# An antibody Fv against a Planktothrix 2Fe-2S protein

A loop cysteine sits at the heart of this site, its backbone hydrogen-bonded to the backbone of the antibody's CDR-H3. It belongs to the target, a 2Fe-2S iron-sulfur cluster-binding protein from Planktothrix. All structures and outcomes here are computed, and none has been confirmed by experiment.

Target: MDLTSSDSEINSQNNTPEIPVKTATIVFAKSGKTITCTENELILDVAEREGIPIPSSCRSGNCGTCQQKLIEGQIQYNNNPDAAKDLEPGMILTCSAQAINTVVIDA

Starting Fv: VH: EVQLVESGGGLVQPGGSLRLSCSASGFDLSKYFMHWVRQVPGKGLVWISFTHPGGSGAAYADSVRGRFIISRDNAKNTLYLEMNNLRGEDTAVYYCARLYLTRLDWGQGTLVTVSS VL: DIQLTQSPDSLAVSLGERATINCKSSQSLTFSYNEQNFLNWYQQRPGQPPRLLIHWGSKRASGVPDRFSGSGFGTDFTLTITSLQAEDVAIYYCQQSLDDRPTFGQGTKLEIK

The predicted pose of the binder on its target:
Amino acid sequence: MDLTSSDSEINSQNNTPEIPVKTATIVFAKSGKTITCTENELILDVAEREGIPIPSSCRSGNCGTCQQKLIEGQIQYNNNPDAAKDLEPGMILTCSAQAINTVVIDA
Amino acid sequence: EVQLVESGGGLVQPGGSLRLSCSASGFDLSKYFMHWVRQVPGKGLVWISFTHPGGSGAAYADSVRGRFIISRDNAKNTLYLEMNNLRGEDTAVYYCARLYLTRLDWGQGTLVTVSS
Amino acid sequence: DIQLTQSPDSLAVSLGERATINCKSSQSLTFSYNEQNFLNWYQQRPGQPPRLLIHWGSKRASGVPDRFSGSGFGTDFTLTITSLQAEDVAIYYCQQSLDDRPTFGQGTKLEIK
């Protein structure tokens, strides 16, 4: 989902510039869906709004319920969860992960 | 090293109260689901309560709801279980546990005996 | 609540032989096409707290010997202990991790015959 910041500039009278948010693409390989979003959105939030089933609980990462396999691409964590260092290879915490450019998730 | 050390167990009369403590080290307790699980001697493990990461929210097994209160003091890195109106069936070893990557890390347990 | 039932309640197995413990869940613990299994196995030796043996249905925890293995899918899970050793005398519990409120099987006592 794109932010509407550019649309609001068309109708805005204020002098505060908005900082553009880079777009990202998430491919949910098992669901067969490709979603355009922003790099500041959490992968779990994108999945939920698009009806892609991913389990969740704490939403801060450390409980590990939201783990999914990252097939391709790179992510960053918005809150640096303690649990990220102990994940099995290839796993990410979708409740804390933001996509960089294009990622492919085995979900 | 992650460690959980329970204390505060002991002998108490029916209807009495007791507060258990669980001192955590090696991690920031405020970031995790923290649980109490009990075990009647010679019986199985039974979950009784958790508190949510970030400190807002708790859940209880039906057998203890309204009598037990889970809480935490993040400044002391300590989890508590306040047990009120104790009954004979509350006699058990009480374990503190941390939820980490879908698994539980256990303390050593503290024995509570409710007896006349 | 998700209910877990273990079988048998107890078993006795000769040293060096195989022990098999089953755990059945009231609902599936396997999530979608990624086949994540939200089931753990714990060992509890006399006088000790539970110790994690298997997580994700089949992954051995650090320091757990190769003779311990887990398998299963959906509602049916199995812990297998091969080449049984005297130190394996314990009670074994399955535990589901799908729900915020963990639940446990009733336990299986393993003894040496």

HC and LC mark the binder's heavy and light chains, and unprefixed residues are the target's. Numbering is sequential along each chain.

At the start, HC Leu101 and HC Thr102 bond to that cysteine, Cys63. HC Lys31, HC Tyr32 and HC Tyr100 meet a helix carrying Asp82 and Asp86, while the light chain covers Pro53 to Pro55, Thr65, Gln67 and Gln68.

## CDR-H1, CDR-H3 and the cysteine loop

The first candidate, HC F33D/L99F, is predicted to be about neutral for binding, so the starting design stays. HC Asp33 rests against Cys58 as the phenylalanine did, and HC Phe99 takes over the leucine's contact with Cys63. HC Tyr100 also reaches Asn62. Both positions appear to tolerate quite different side chains.

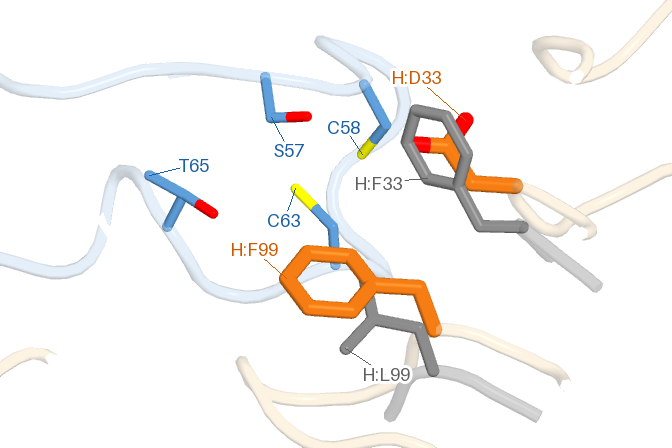
HC F33D/L99F near target Cys58 and Cys63, with old side chains gray, new ones orange and target residues blue. Each close-up shows one of several predicted models, with close polar atoms joined by dashes; the text follows the consensus of the predictions, so the two can differ.

Between the starting design and HC L101V with LC N34Y, the predicted better binder is the starting design, by far. HC Leu101 bonds through its backbone to Asn62 and Cys63 and packs against Ala83 and Asp86, while LC Asn34 hydrogen-bonds to Gln68. The candidate cannot be placed reliably on the target, so its contacts are unknown.

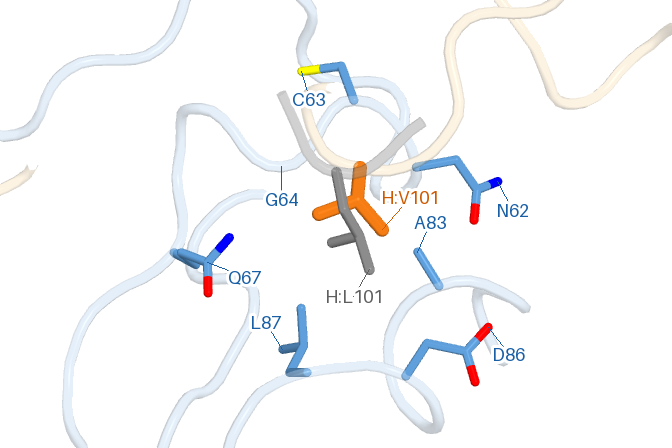
HC L101V with target Asn62, Cys63, Ala83 and Asp86.

Here HC Y32I/L101Y sharply lowers predicted binding. HC Tyr32 originally lies against Asn62 and Asp82 and hydrogen-bonds to the latter, which an isoleucine side chain cannot do. Again no dependable pose emerges. Replacing HC Leu101 is common to both setbacks, suggesting that its fit between loop and helix matters.

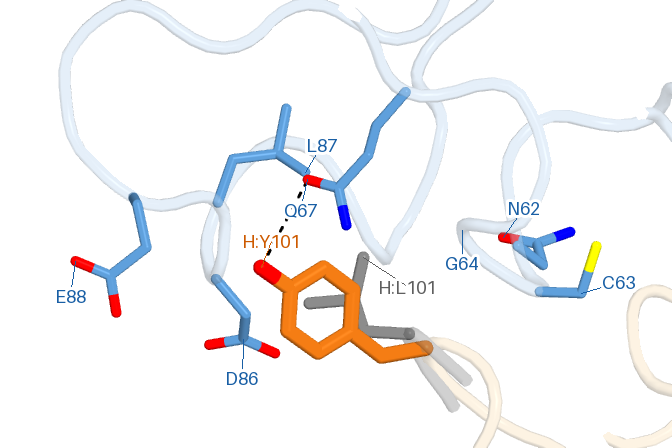
HC L101Y with target Asn62, Cys63, Asp86 and Leu87.

## CDR-H2 and CDR-L1

HC H52L with LC F31I makes the Fv a weaker predicted binder. HC His52 grazes Cys58, whereas the leucine finds no lasting contact. LC Phe31 spans Pro53, Ile54 and Pro55, but isoleucine reaches only Pro55. New contacts elsewhere, with Ser57, Lys30 and Pro55, evidently do not compensate, and either swap could be responsible.

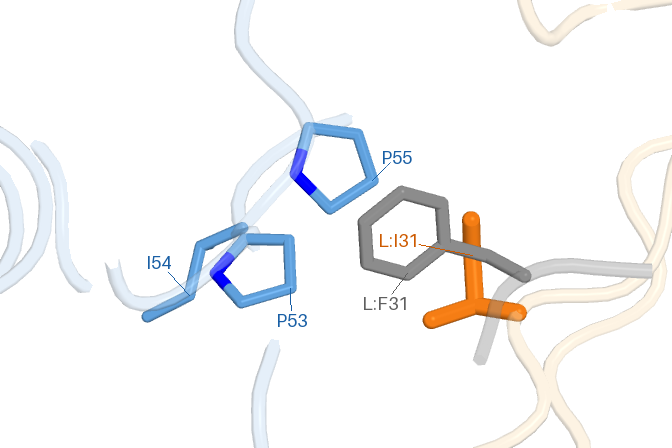
LC F31I beside target Pro53, Ile54 and Pro55.

The candidate with HC F33T/S56N and LC Y33T is modelled as a better binder and becomes the best design so far. HC Asn56 hydrogen-bonds to the backbone of Cys58, plausibly because its amide reaches farther than serine, which had no steady partner. HC Thr33 only brushes Cys58, where phenylalanine packed. LC Thr33 turns a glancing contact with Lys30 into packing and a backbone hydrogen bond. The credit cannot be divided among the swaps.

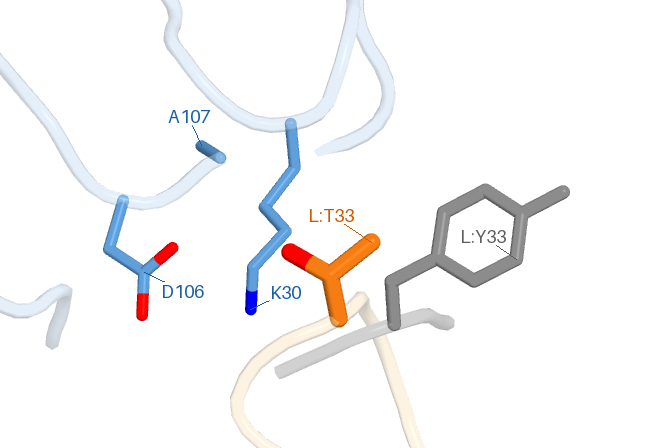
LC Y33T with target Lys30, Asp106 and Ala107.

## CDR-H3 and its flanks

Applied to this new design, HC Y32S/P53A/L99P is predicted to be roughly neutral and is not kept. HC Ser32 gives up the tyrosine's contacts with Asn62 and Asp82, perhaps offset by a new bond from HC Tyr100 to the Asp82 backbone. HC Pro99 still lies against Cys63. HC Ala53 skims Ser60, where proline also skimmed Cys58.

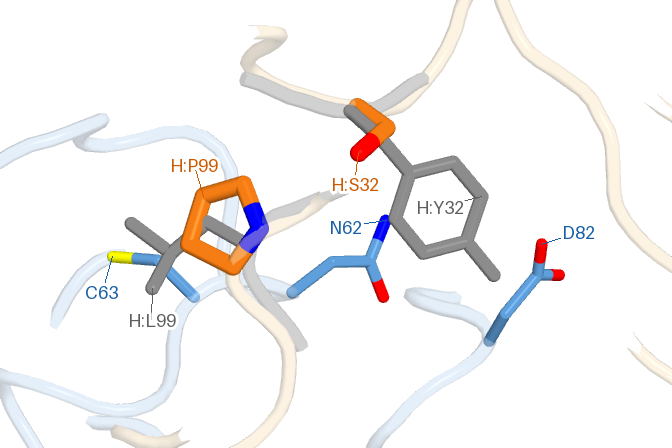
HC Y32S/L99P with target Asn62, Cys63 and Asp82.

Of the best design so far and the candidate with HC T102I and LC T33Y, the prediction favors the candidate, and both swaps carry forward. HC Ile102 keeps the backbone bond to Cys63 but loses the threonine's packing on Gly64. The restored LC Tyr33 holds Lys30 as threonine did, and now also packs against Pro53 and Ala107 and hydrogen-bonds to Ser31. LC Phe31 gains Gln68. The same tyrosine hardly engaged at the start, so its contribution probably depends on its surroundings.

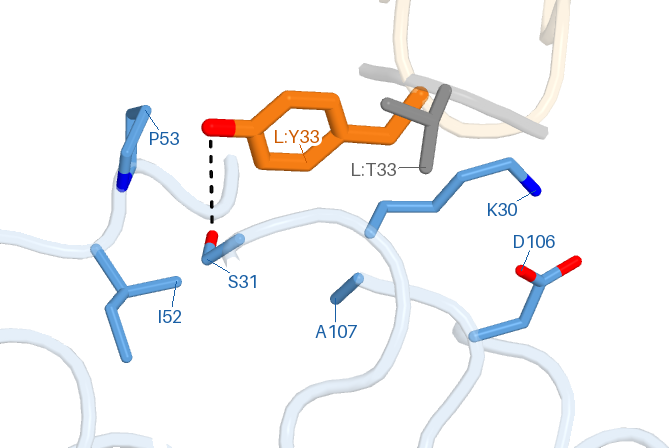
LC T33Y among target Lys30, Ser31, Pro53 and Ala107.

## Around Ser57, Cys63 and Thr65

With LC F38I/D100Y, computed binding falls steeply. LC Phe38 rests on Pro55 and Thr65, and isoleucine holds neither. In CDR-L3, LC Tyr100 replaces the aspartate's hydrogen bond to Ser57 with packing. LC Phe31 also loses Pro53, Ile54 and Gln68, suggesting that the light chain sits less snugly.

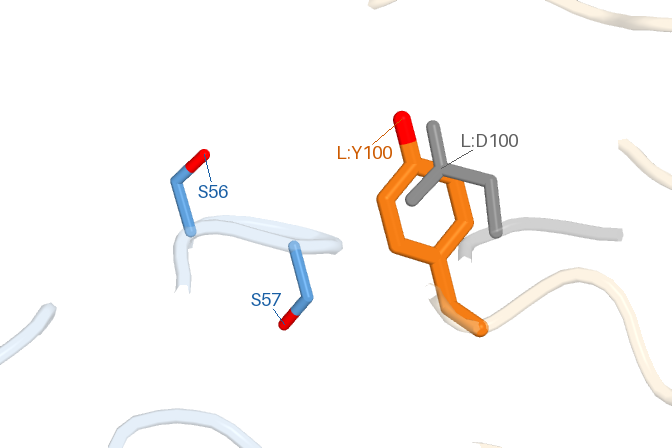
LC D100Y beside target Ser56 and Ser57.

HC P53M/L101E leaves the Fv far weaker in the prediction. HC Pro53 had only slight contact with Cys58 and Ser60, while HC Leu101 bridged loop and helix. The candidate has no trustworthy pose, but a glutamate in the leucine's place would put negative charge beside Asp86, a plausible source of repulsion.

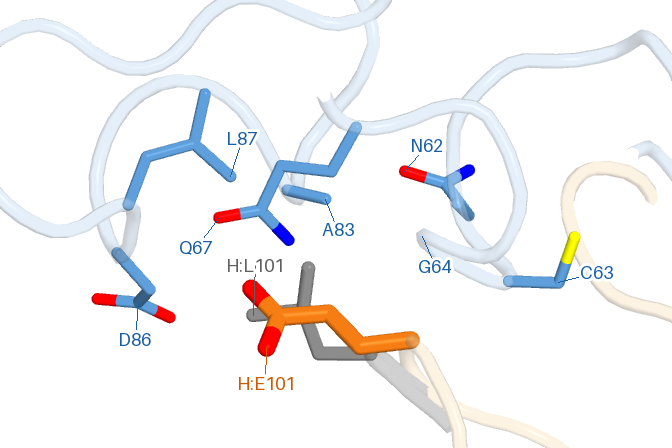
HC L101E, laid onto the earlier design's pose, with target Asn62, Cys63, Ala83 and Asp86.

The LC F31N/D100S candidate is expected to bind better and becomes the best design so far. LC Ser100 keeps the hydrogen bond to Ser57 with a smaller, uncharged side chain. LC Asn31 gives up the phenylalanine's broad packing and merely brushes Pro55, Gln67 and Gln68. LC Tyr33 gains a bond to the Pro53 backbone, and LC Trp56 packs against Gln67. Meanwhile LC Asn34 and LC Gln36 lose bonds to Gln68 and the Gln67 backbone respectively, and LC Phe38 leaves Pro55. These mixed changes do not readily explain the gain.

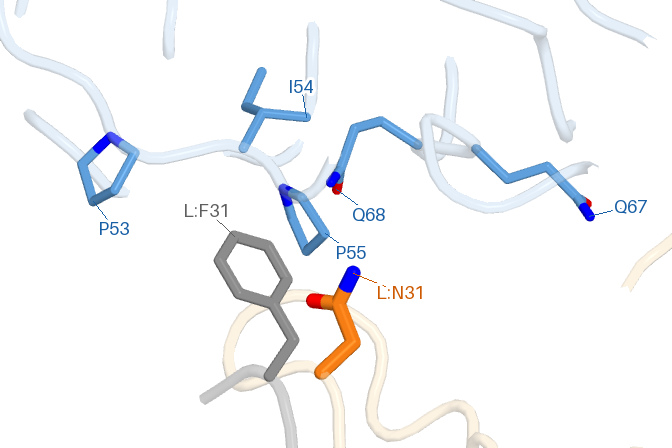
LC F31N with target Pro53, Pro55, Gln67 and Gln68.

## The cysteine backbones and the light-chain aromatics

The double reversion HC N56S/I102T is predicted to be strongly detrimental to binding. HC Ser56 loses the bond to the Cys58 backbone, and both HC His52 and LC Ser100 let go of Ser57. HC Thr102 keeps the Cys63 bond and recovers Gly64. The losses cluster at Ser57 and Cys58, pointing toward the asparagine without excluding a role for the isoleucine.

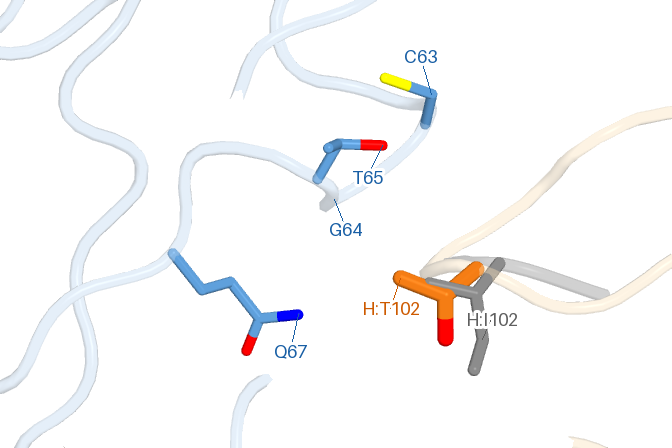
HC I102T with target Cys63, Gly64 and Thr65.

Set against HC P53W with LC F38S, the best design so far is much the better predicted binder. HC Trp53 goes well beyond the proline's light touch, packing along Cys58, Arg59 and Ser60 and bonding to the Cys58 backbone. However, HC Asn56 loses its own bond there, and HC His52 leaves Ser57. LC Ser38 abandons Thr65, and LC Tyr33 loses its bond to Pro53. Despite gains elsewhere, the new contacts seem to displace more useful ones.

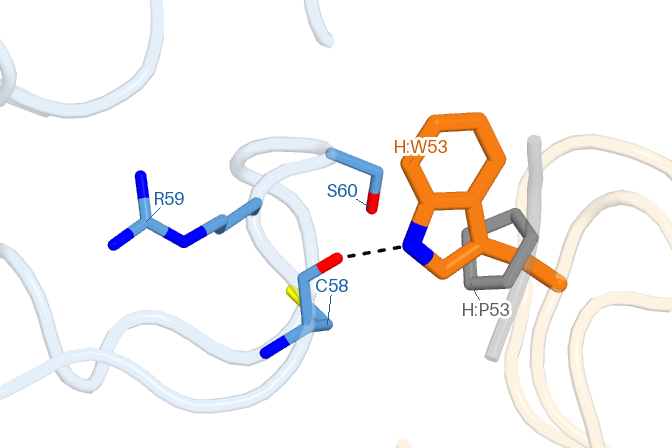
HC P53W beside target Cys58, Arg59 and Ser60.

HC I102V with LC Y33Q/F38L greatly reduces modelled binding. HC Val102 preserves the Cys63 bond. LC Gln33 retains much of the tyrosine's footprint but loses packing on Lys30 and the bond to Pro53. LC Leu38 misses Thr65, and LC Ser100 releases Ser57. Like isoleucine and serine, leucine finds no steady contact at LC position 38, suggesting that the ring's reach is needed.

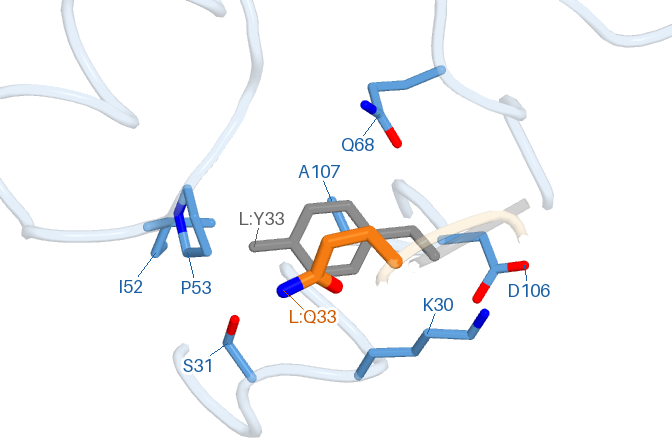
LC Y33Q among target Lys30, Ser31, Pro53 and Ala107.

## The acidic helix and the Ser57 edge

HC N56S/Y100R renders the Fv a much weaker binder in the prediction. HC Arg100 forms a salt bridge with Asp86, where tyrosine hydrogen-bonded, but loses the packing and backbone bond at Asp82. HC Tyr32 also stops packing there. With HC Ser56, the Cys58 bond and the Ser57 contacts vanish again, so the arginine cannot be judged alone.

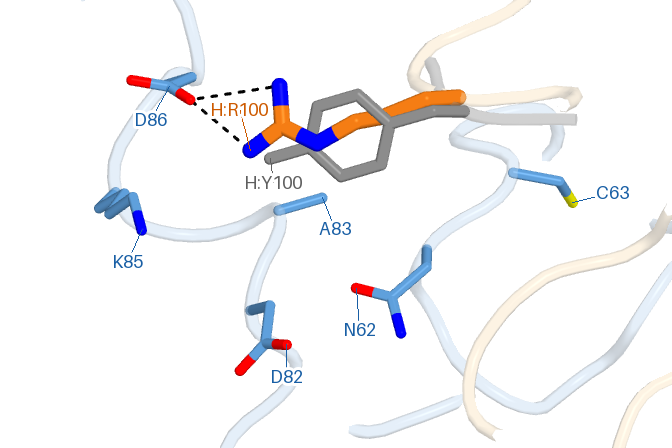
HC Y100R with target Asp82, Ala83, Lys85 and Asp86.

The candidate with HC T33Y/N56S and LC S100D is computed to bind far worse than the best design so far. HC Tyr33 packs against Ser57 and Cys58, more than threonine managed, but HC Ser56 lacks the Cys58 bond and LC Asp100 only grazes Ser57. HC His52 loses Ser57 and LC Tyr33 its bond to Pro53. New bonds to Ser60, Gln67 and Gln68 apparently fail to make up the difference.

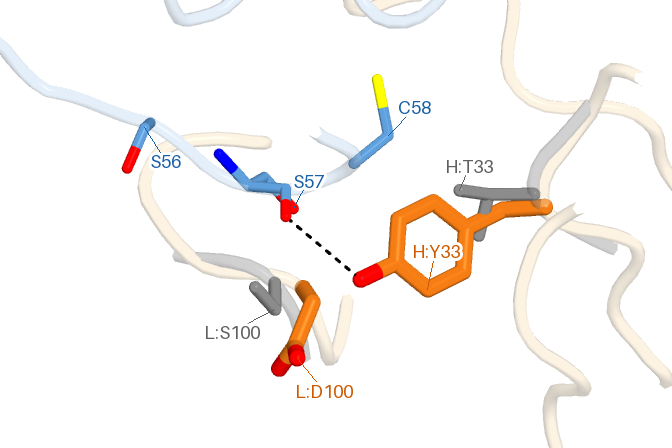
HC T33Y and LC S100D with target Ser56, Ser57 and Cys58.

## The whole interface

The best design overall carries HC F33T/S56N/T102I and LC F31N/D100S. It is predicted to bind far better than the starting Fv, with a confidently modelled interface.

Final Fv: VH: EVQLVESGGGLVQPGGSLRLSCSASGFDLSKYTMHWVRQVPGKGLVWISFTHPGGNGAAYADSVRGRFIISRDNAKNTLYLEMNNLRGEDTAVYYCARLYLIRLDWGQGTLVTVSS VL: DIQLTQSPDSLAVSLGERATINCKSSQSLTNSYNEQNFLNWYQQRPGQPPRLLIHWGSKRASGVPDRFSGSGFGTDFTLTITSLQAEDVAIYYCQQSLDSRPTFGQGTKLEIK

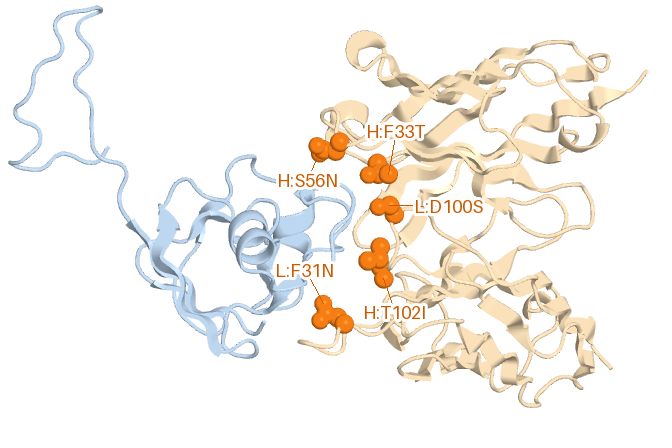
The final complex, with the target pale blue, the binder pale orange and side chains that differ from the start as orange spheres.

The predictions favor a binder that grips the backbone of the cysteine loop, though every swap comes with others and single-position preferences remain inferences. They favor leucine at HC 101, bridging Asn62 and Cys63 to the helix, isoleucine at HC 102, and asparagine at HC 56 to reach Cys58. At Ser57 they favor a small hydrogen-bonding serine at LC 100, supported by HC His52. Aromatic rings suit LC 38 over Thr65, LC 33 between Lys30 and Pro53, and HC 100 along the helix. HC Lys31 and LC Lys59 supply positive charge for Asp82 and Glu88.

HC positions 32, 33 and 99 look more forgiving, and LC 31 need not be aromatic. The predictions disfavor candidates that replace HC Leu101, remove the ring at LC 38, shorten HC Asn56 to serine or put bulk at HC 53. Extra contacts appear to help little when they cost the hold on Ser57 and Cys58.